# Nanobody variants against dihydrodipicolinate reductase

The target was dihydrodipicolinate reductase from Alphaproteobacteria.

Target sequence: MLRSLAICGVLMLAALPARAEFATVQDRATFLDLVAGRTLSRPMVTLKVTPDGAISGQGALWQVTGAWTWREGYFCRDLNWGGDALGYDCQVVLARGDTIRFVAERGRGDQAEFKLR

Starting nanobody, numbered sequentially along its chain: QVQLVESGGGLVQAGGSLTLSCVASGRTSSILAMGWFRQAPGKEREFVAAIKRRVGSTNYADSVKGRFTISRDDAKNTVYLQMNSLKPEETAVYYCAAIAPRPRGSDLFEFNYWGQGTQVTVSS

This is the structural model for those sequences.
Amino acid sequence: MLRSLAICGVLMLAALPARAEFATVQDRATFLDLVAGRTLSRPMVTLKVTPDGAISGQGALWQVTGAWTWREGYFCRDLNWGGDALGYDCQVVLARGDTIRFVAERGRGDQAEFKLR
Amino acid sequence: QVQLVESGGGLVQAGGSLTLSCVASGRTSSILAMGWFRQAPGKEREFVAAIKRRVGSTNYADSVKGRFTISRDDAKNTVYLQMNSLKPEETAVYYCAAIAPRPRGSDLFEFNYWGQGTQVTVSS
């Protein structure tokens, strides 16, 4: 079977789908170009990030409020969620089209993705 | 991690009452909220009620307001759902869920721990 060739199957299949990669957002101005005036959304979560350093919206069933700054290439924020302070964290920001990704703990932590609407 | 175990499900006549319990164990100090969801056969899972751990604020689906009450006992890491005036269409598997963000996570505000579910059957 030429296939063994396998080429693997489908390697063809192995031909990667053409898609843009996430690009790191490296400065405040670029970050604001992405988020200002838009809603960051995912199931049960809607957030707004405004140029004055505020965060607002809804997470699950309760209000989100908070503040952010851009520091040394990181999105650094403090959040309150329905009366609970969630703590300070600085995050790497990446974007691909209308998707924005935050990676906690300066890129060492878990990630979350939102659609920009 | 966090484990959630539901109990209290069963068969009840329409108009009757039932109390569900959910006990949390494991790293329960990370829990910020607990709640109840339900899923009838062939339907999507839907929100029923939730309570924040520290501040105690509650939220209810419109369909259960005034009939269901969520409460908690923090000493036992337990959340209760008192269901009154039950209707046949509330027959479902009821799941306990918790929001317990990982310390490093940007997955805040997500119900990320789930119990196995307890069956509630409301007969006509």

All structures and outcomes were computed rather than measured, with each effect judged by comparing predicted interfaces.

## 1. Asn59Tyr

Introduced into the starting binder, Asn59Tyr was a neutral change for predicted binding. In CDR2, Asn59 had rested against target Leu61 and hydrogen-bonded to its backbone. Tyrosine lost that bond but lay against both Leu61 and Trp62 of the target, so added nonpolar contact may have offset the loss. The starting design remained the baseline.

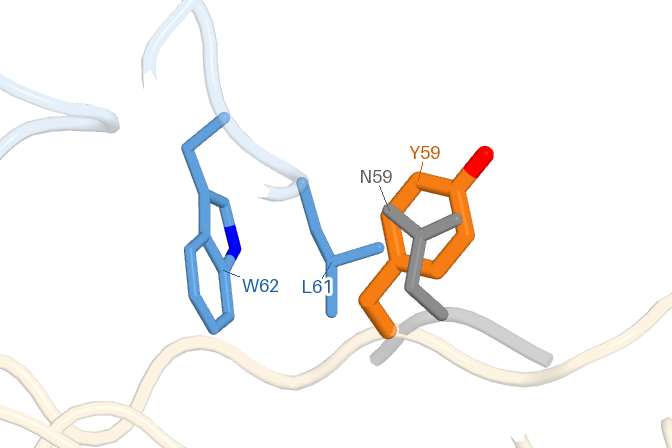
Asn59Tyr beside target Leu61 and Trp62, with the old side chain gray, the new one orange and target residues blue. Here and below, any dashes link polar atoms that lie close in one sampled model; a bond that most other predictions lack is treated as absent in the text.

## 2. Arg54Lys

The predicted binding verdict for Arg54Lys was no change. Arg54 in CDR2 had only grazed target Asp84, whereas lysine settled against it. Both side chains are positive and flexible, which may make them interchangeable beside this acidic residue. The swap was not kept.

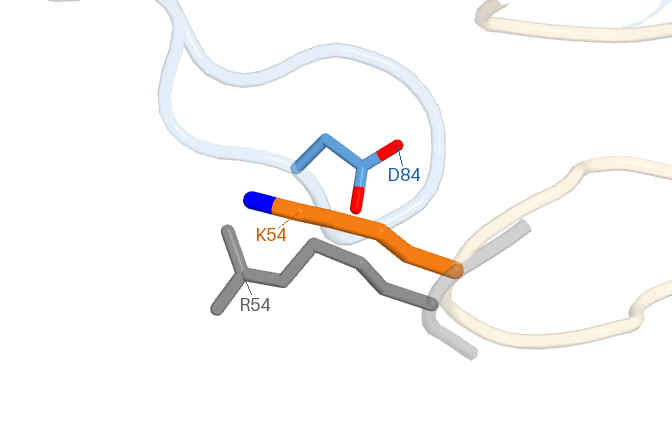
Arg54Lys beside target Asp84.

## 3. Leu108Met/Phe109Gln

The Leu108Met/Phe109Gln form was predicted to grip the target less tightly than the baseline. In CDR3, Phe109 had nestled among target Val45, Gly59, Val64, Trp81 and Leu86. Glutamine lost Val45 and Leu86, although its backbone hydrogen-bonded to that of target Ala60. Met108 reached target Leu86, where Leu108 had lacked a consistent partner. Elsewhere, binder Lys52 lost its packing against target Trp81, and binder Val55 against target Gly83.

A polar amide probably suited this hydrophobic patch poorly, but the paired swaps could not be judged separately. Both were dropped.

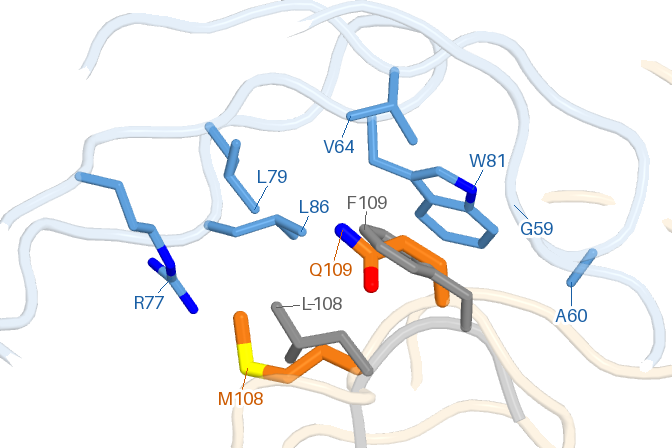
Leu108Met/Phe109Gln with target Gly59, Ala60, Val64, Trp81 and Leu86 among the surrounding residues.

## 4. Leu32Asp/Ile51Val

Carrying Leu32Asp/Ile51Val, the nanobody was predicted to be a stronger binder than the baseline. Position 32 in CDR1 leaned on target Trp81 as either leucine or aspartate, and position 51 in CDR2 only brushed target Trp62 before and after. One swap added a negative charge and the other trimmed a hydrophobic side chain, but the contacts did not explain the gain. This variant became the baseline.

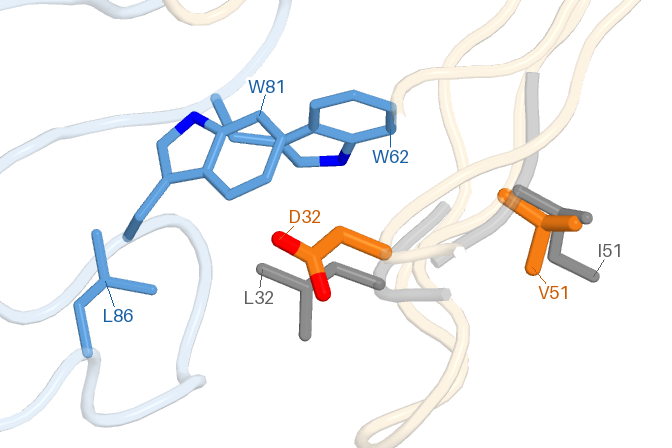
Leu32Asp/Ile51Val with target Trp62, Trp81 and Leu86.

## 5. Arg104Phe

Introduced into this binder, Arg104Phe was a setback for predicted binding. Arg104 in CDR3 had formed a salt bridge with target Glu105, lain against Glu105 and Gly109, and hydrogen-bonded to the target backbone at Arg108 and Asp110. Phenylalanine held no lasting contact with the target. Its ring offers neither a charge nor a hydrogen-bond donor, which probably left it unsuited to this polar stretch. Arg104 stayed.

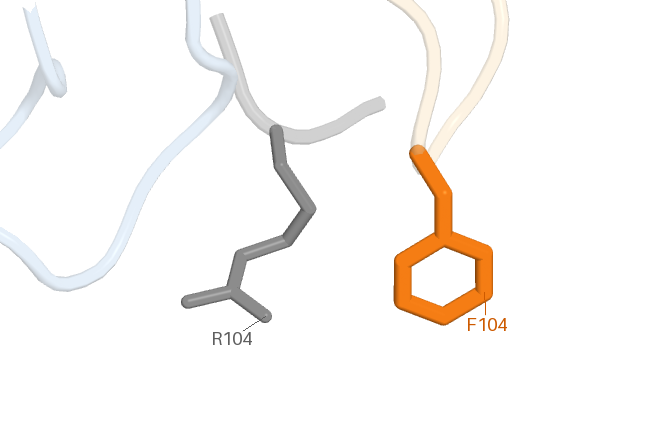
Arg104Phe, with the old binder laid onto the new pose and no target residue near enough to draw.

## 6. Phe109Trp

With Phe109Trp in the binder, the computed verdict was that binding held steady. Tryptophan kept all of phenylalanine's partners and also reached target Leu47 and Leu79. The hydrophobic patch thus appeared to have room for a larger ring, though the wider contact brought no clear benefit. The baseline kept Phe109.

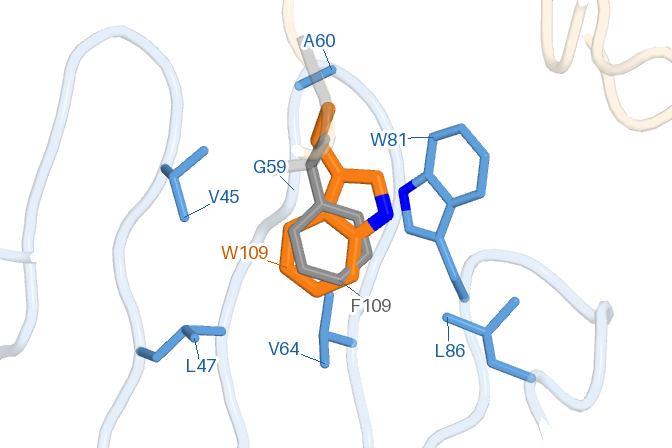
Phe109Trp among target Val45, Leu47, Gly59, Ala60, Val64, Trp81 and Leu86.

## 7. Ile99Thr

The Ile99Thr form was modelled as holding the target less tightly. This CDR3 position touched target Trp81 with either side chain, and binder Phe111 gained contact with target Trp62. Threonine is smaller and more polar than isoleucine, so it may have covered the Trp81 ring less well even though the contact persisted. The swap was discarded.

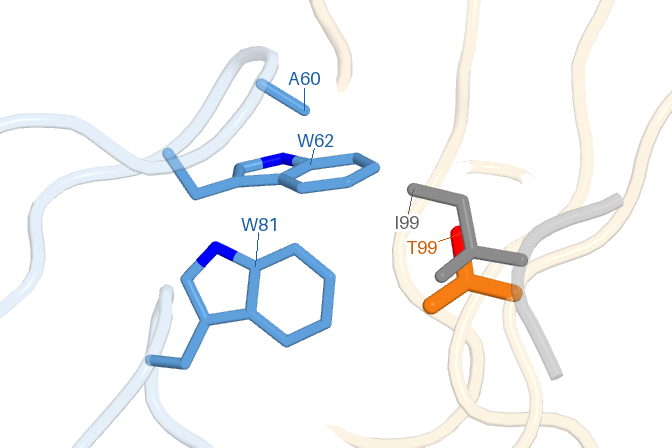
Ile99Thr with target Ala60, Trp62 and Trp81.

## 8. Pro101Arg

Carrying Pro101Arg, the nanobody was expected to bind more strongly than the baseline. Neither residue at this CDR3 position engaged the target consistently, but the neighbouring binder residue Arg102 gained a salt bridge with target Asp110. The effect was probably indirect: removing proline's backbone constraint may have let the loop present Arg102 better. The swap joined Leu32Asp/Ile51Val in the baseline.

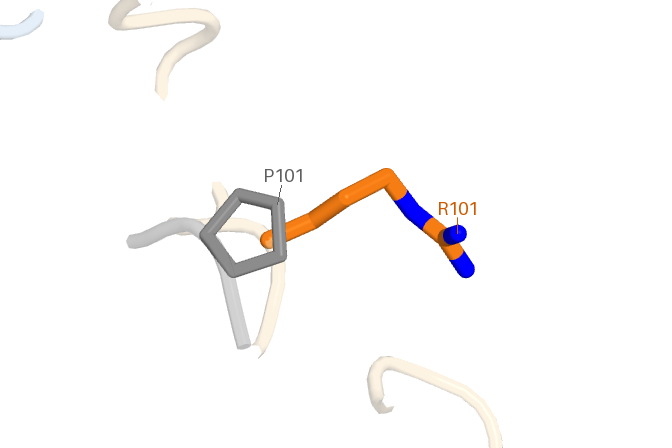
Pro101Arg, with no target residue near enough to draw.

## 9. Asp32Asn/Lys52Arg

Introduced together, Asp32Asn/Lys52Arg set predicted binding back. Asn32 still touched target Trp81 and removed the negative charge that Asp32 had placed near target Asp84. In CDR2, Arg52 preserved lysine's contacts with target Trp62 and Trp81, the hydrogen bond to the Trp81 backbone and the salt bridge with Asp84, but lost target Gly82. Binder Ser57 also lost its hydrogen bond to target Trp62, while binder Phe109 gained a backbone bond with target Ala60.

The bulkier arginine may have unsettled CDR2, although the loss of Asp32 could also have mattered. Neither swap was kept.

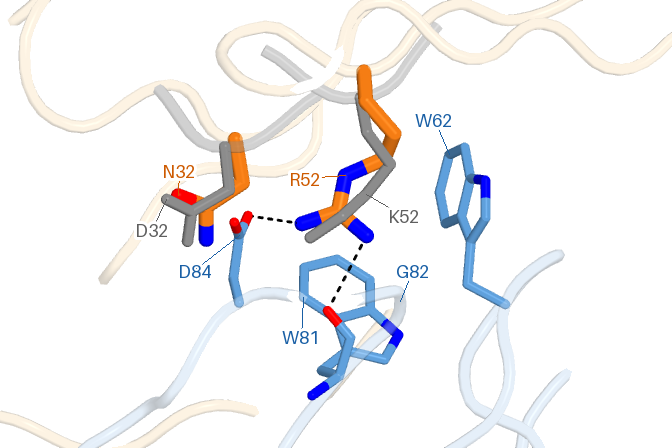
Asp32Asn/Lys52Arg with target Trp62, Trp81, Gly82 and Asp84.

## 10. Asp107Phe

The modelled verdict on Asp107Phe was essentially unchanged binding. Asp107 in CDR3 had formed a salt bridge with target Arg77, whereas phenylalanine lay against target Trp81 and Leu86. The bridge from binder Arg102 to target Asp110 also disappeared. New hydrophobic contact plausibly compensated for the lost charge pairs. The baseline retained Asp107.

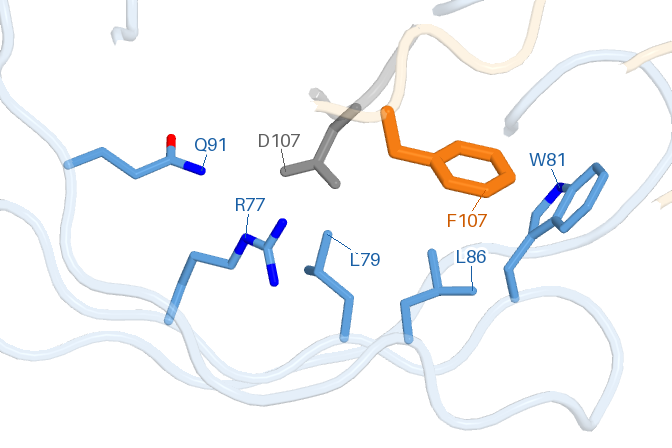
Asp107Phe with target Arg77, Leu79, Trp81, Leu86 and Gln91.

## 11. Val51Ile/Arg54Lys

The Val51Ile/Arg54Lys form was predicted to grip the target about as tightly as the baseline. The restored Ile51 skimmed target Trp62 as valine had, and Lys54 sat against target Asp84 as arginine did in this baseline. Undoing Ile51Val at no evident cost suggested that Leu32Asp had supplied the gain in variant 4, provided Lys54 was masking nothing. The baseline stood.

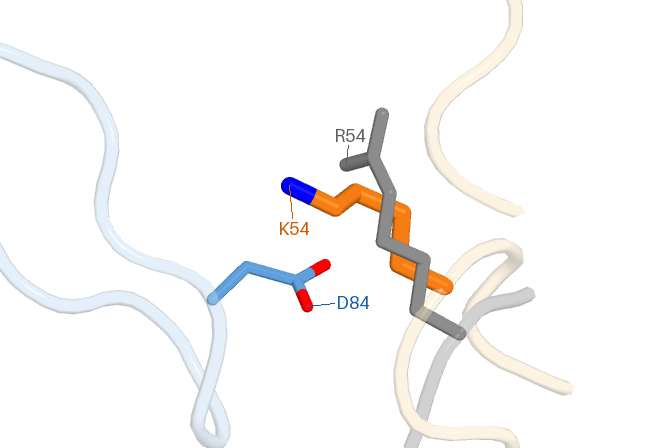
The Arg54Lys swap of this pair, beside target Asp84.

## 12. Arg54Lys

Carrying Arg54Lys alone, the nanobody was expected to bind no differently from the baseline. Either positive side chain rested on target Asp84. This agreed with variant 2 and made hidden compensation in variant 11 unlikely, strengthening the case for Asp32. Arg54 was retained.

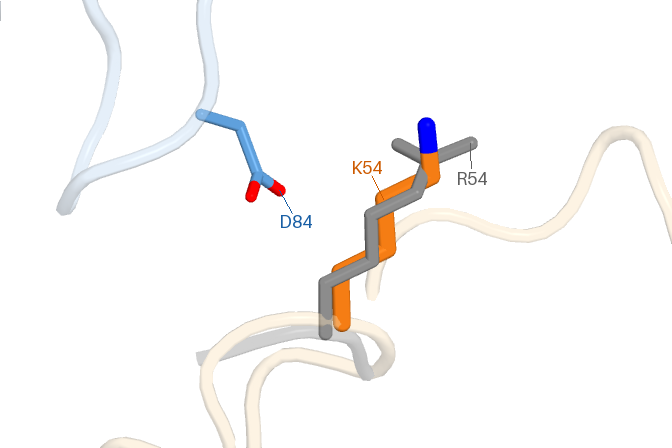
Arg54Lys as a single swap, with target Asp84.

## 13. Val55Pro

Introduced into the baseline, Val55Pro was neutral for computed binding. Val55 in CDR2 had made only glancing contact with the target loop of Gly82, Gly83 and Asp84, and proline brushed just Gly82. There seemed to be little contact to lose, and CDR2 apparently tolerated the more rigid residue. The swap was not carried forward.

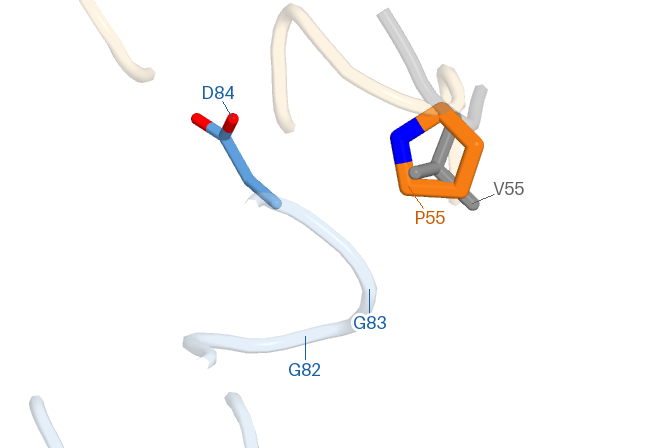
Val55Pro beside target Gly82, Gly83 and Asp84.

## 14. Ala50Ile/Val55Lys

The predicted verdict on Ala50Ile/Val55Lys was greatly worsened binding. Ile50 in CDR2 met target Trp62 as alanine had, and Lys55 only skirted target Gly83 and Asp84. The larger changes lay elsewhere. Binder Ala33 lost target Trp62, and binder Asp32 no longer sat by target Trp81 or Asp84. The binder's framework residues Phe37 and Phe47 picked up target Met44, and its Lys52 gained a hydrogen bond to the backbone of target Gly82.

Extra bulk against Trp62 may have shifted the binder and lifted CDR1 away, but a contribution from Lys55 could not be excluded. Both swaps were dropped.

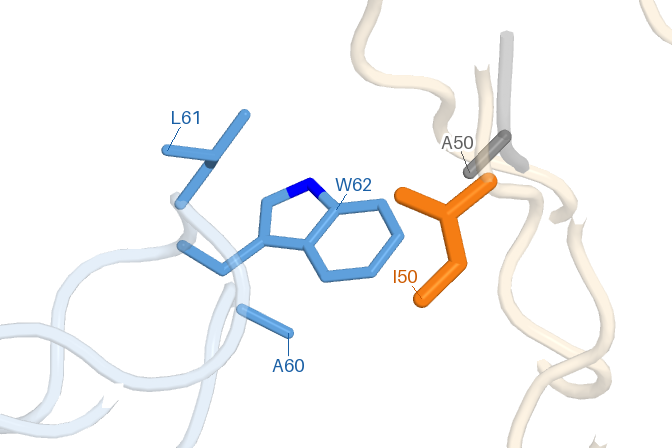
The Ala50Ile swap of this pair, with target Ala60, Leu61 and Trp62.

## 15. Lys52Glu/Val55Lys

The Lys52Glu/Val55Lys form had a weaker predicted grip than the baseline. Glu52 still touched target Trp62 but lost lysine's contacts with target Trp81 and Gly82, including the hydrogen bond to the Trp81 backbone. The salt bridge with target Asp84 gave way to neighbouring negative charges. Lys55 lay against target Gly83, which valine had only grazed.

Charge reversal was a plausible cause, although Val55Lys had now appeared in two weakened variants without being tested alone. The pair was discarded.

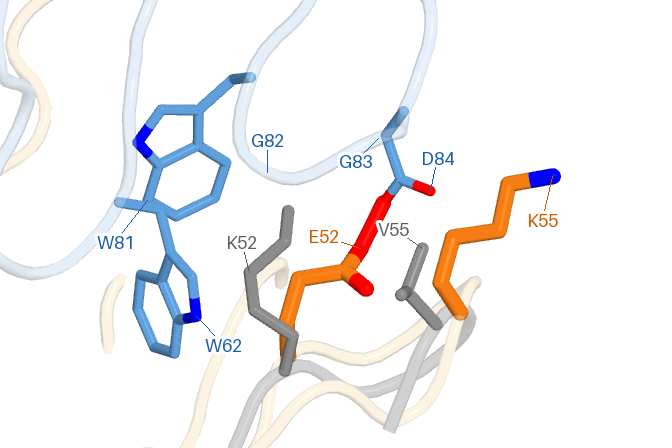
Lys52Glu/Val55Lys with target Trp62, Trp81, Gly82, Gly83 and Asp84.

## 16. Phe109Leu

Carrying Phe109Leu, the nanobody was predicted to bind about as well as the baseline. Leucine kept target Gly59, Trp81 and Leu86, lost Val45 and Val64, and gained a backbone hydrogen bond with target Ala60. Binder Asp107 lost its bridge to target Arg77, while binder Asp32 was no longer near the like charge of target Asp84. Together with variants 3 and 6, this suggested that hydrophobic character mattered more at position 109 than an aromatic ring. Phe109 stayed.

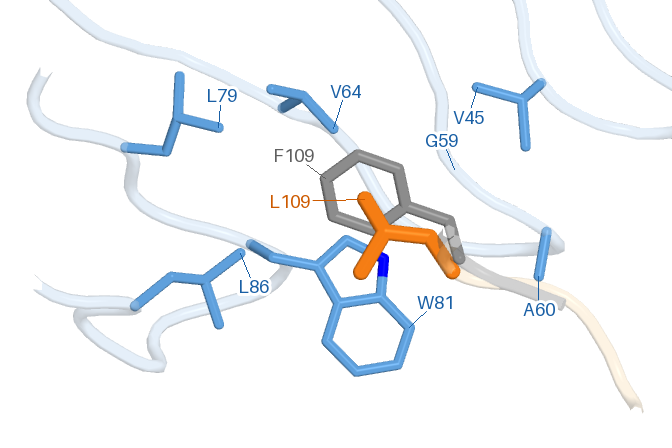
Phe109Leu among target Val45, Gly59, Ala60, Val64, Leu79, Trp81 and Leu86.

## The final design

The best design was variant 8, carrying Leu32Asp/Ile51Val/Pro101Arg. Its predicted binding was far better than that of the starting nanobody, and its interface was modelled with moderate confidence.

Final sequence: QVQLVESGGGLVQAGGSLTLSCVASGRTSSIDAMGWFRQAPGKEREFVAAVKRRVGSTNYADSVKGRFTISRDDAKNTVYLQMNSLKPEETAVYYCAAIARRPRGSDLFEFNYWGQGTQVTVSS

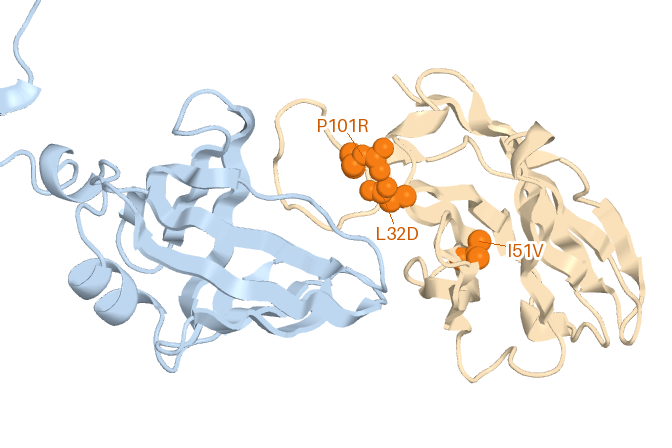
The whole final complex, with the target pale blue, the binder pale orange and side chains that differ from the start as orange spheres.

## What the target wants from a binder

The predictions favored nonpolar cover for the target surface around Leu61, Trp62 and Trp81, supplied by binder Ala33, Phe47, Ala50, Ile99, Phe109 and Phe111. Position 109 accepted phenylalanine, tryptophan or leucine, and position 99 preferred isoleucine to threonine.

Around that core, the favored design matched charges and hydrogen bonds. Binder Lys52 paired with target Asp84, and binder Arg104 engaged the target backbone from Arg108 to Asp110. Binder Arg102, Asp107 and Glu110 bridged to target Asp110, Arg77 and Arg42, respectively. The gains came from Arg101 and probably Asp32, neither through an evident new contact of its own. Binder positions 51, 54, 55, 59 and 107 tolerated isoleucine, lysine, proline, tyrosine and phenylalanine, respectively, without clear benefit.

The predictions argued most directly against phenylalanine at binder position 104 and threonine at 99. On the less certain evidence of paired swaps, they also favored keeping position 50 small, keeping lysine rather than glutamate or arginine at 52, and avoiding lysine at 55 or a polar side chain at 109.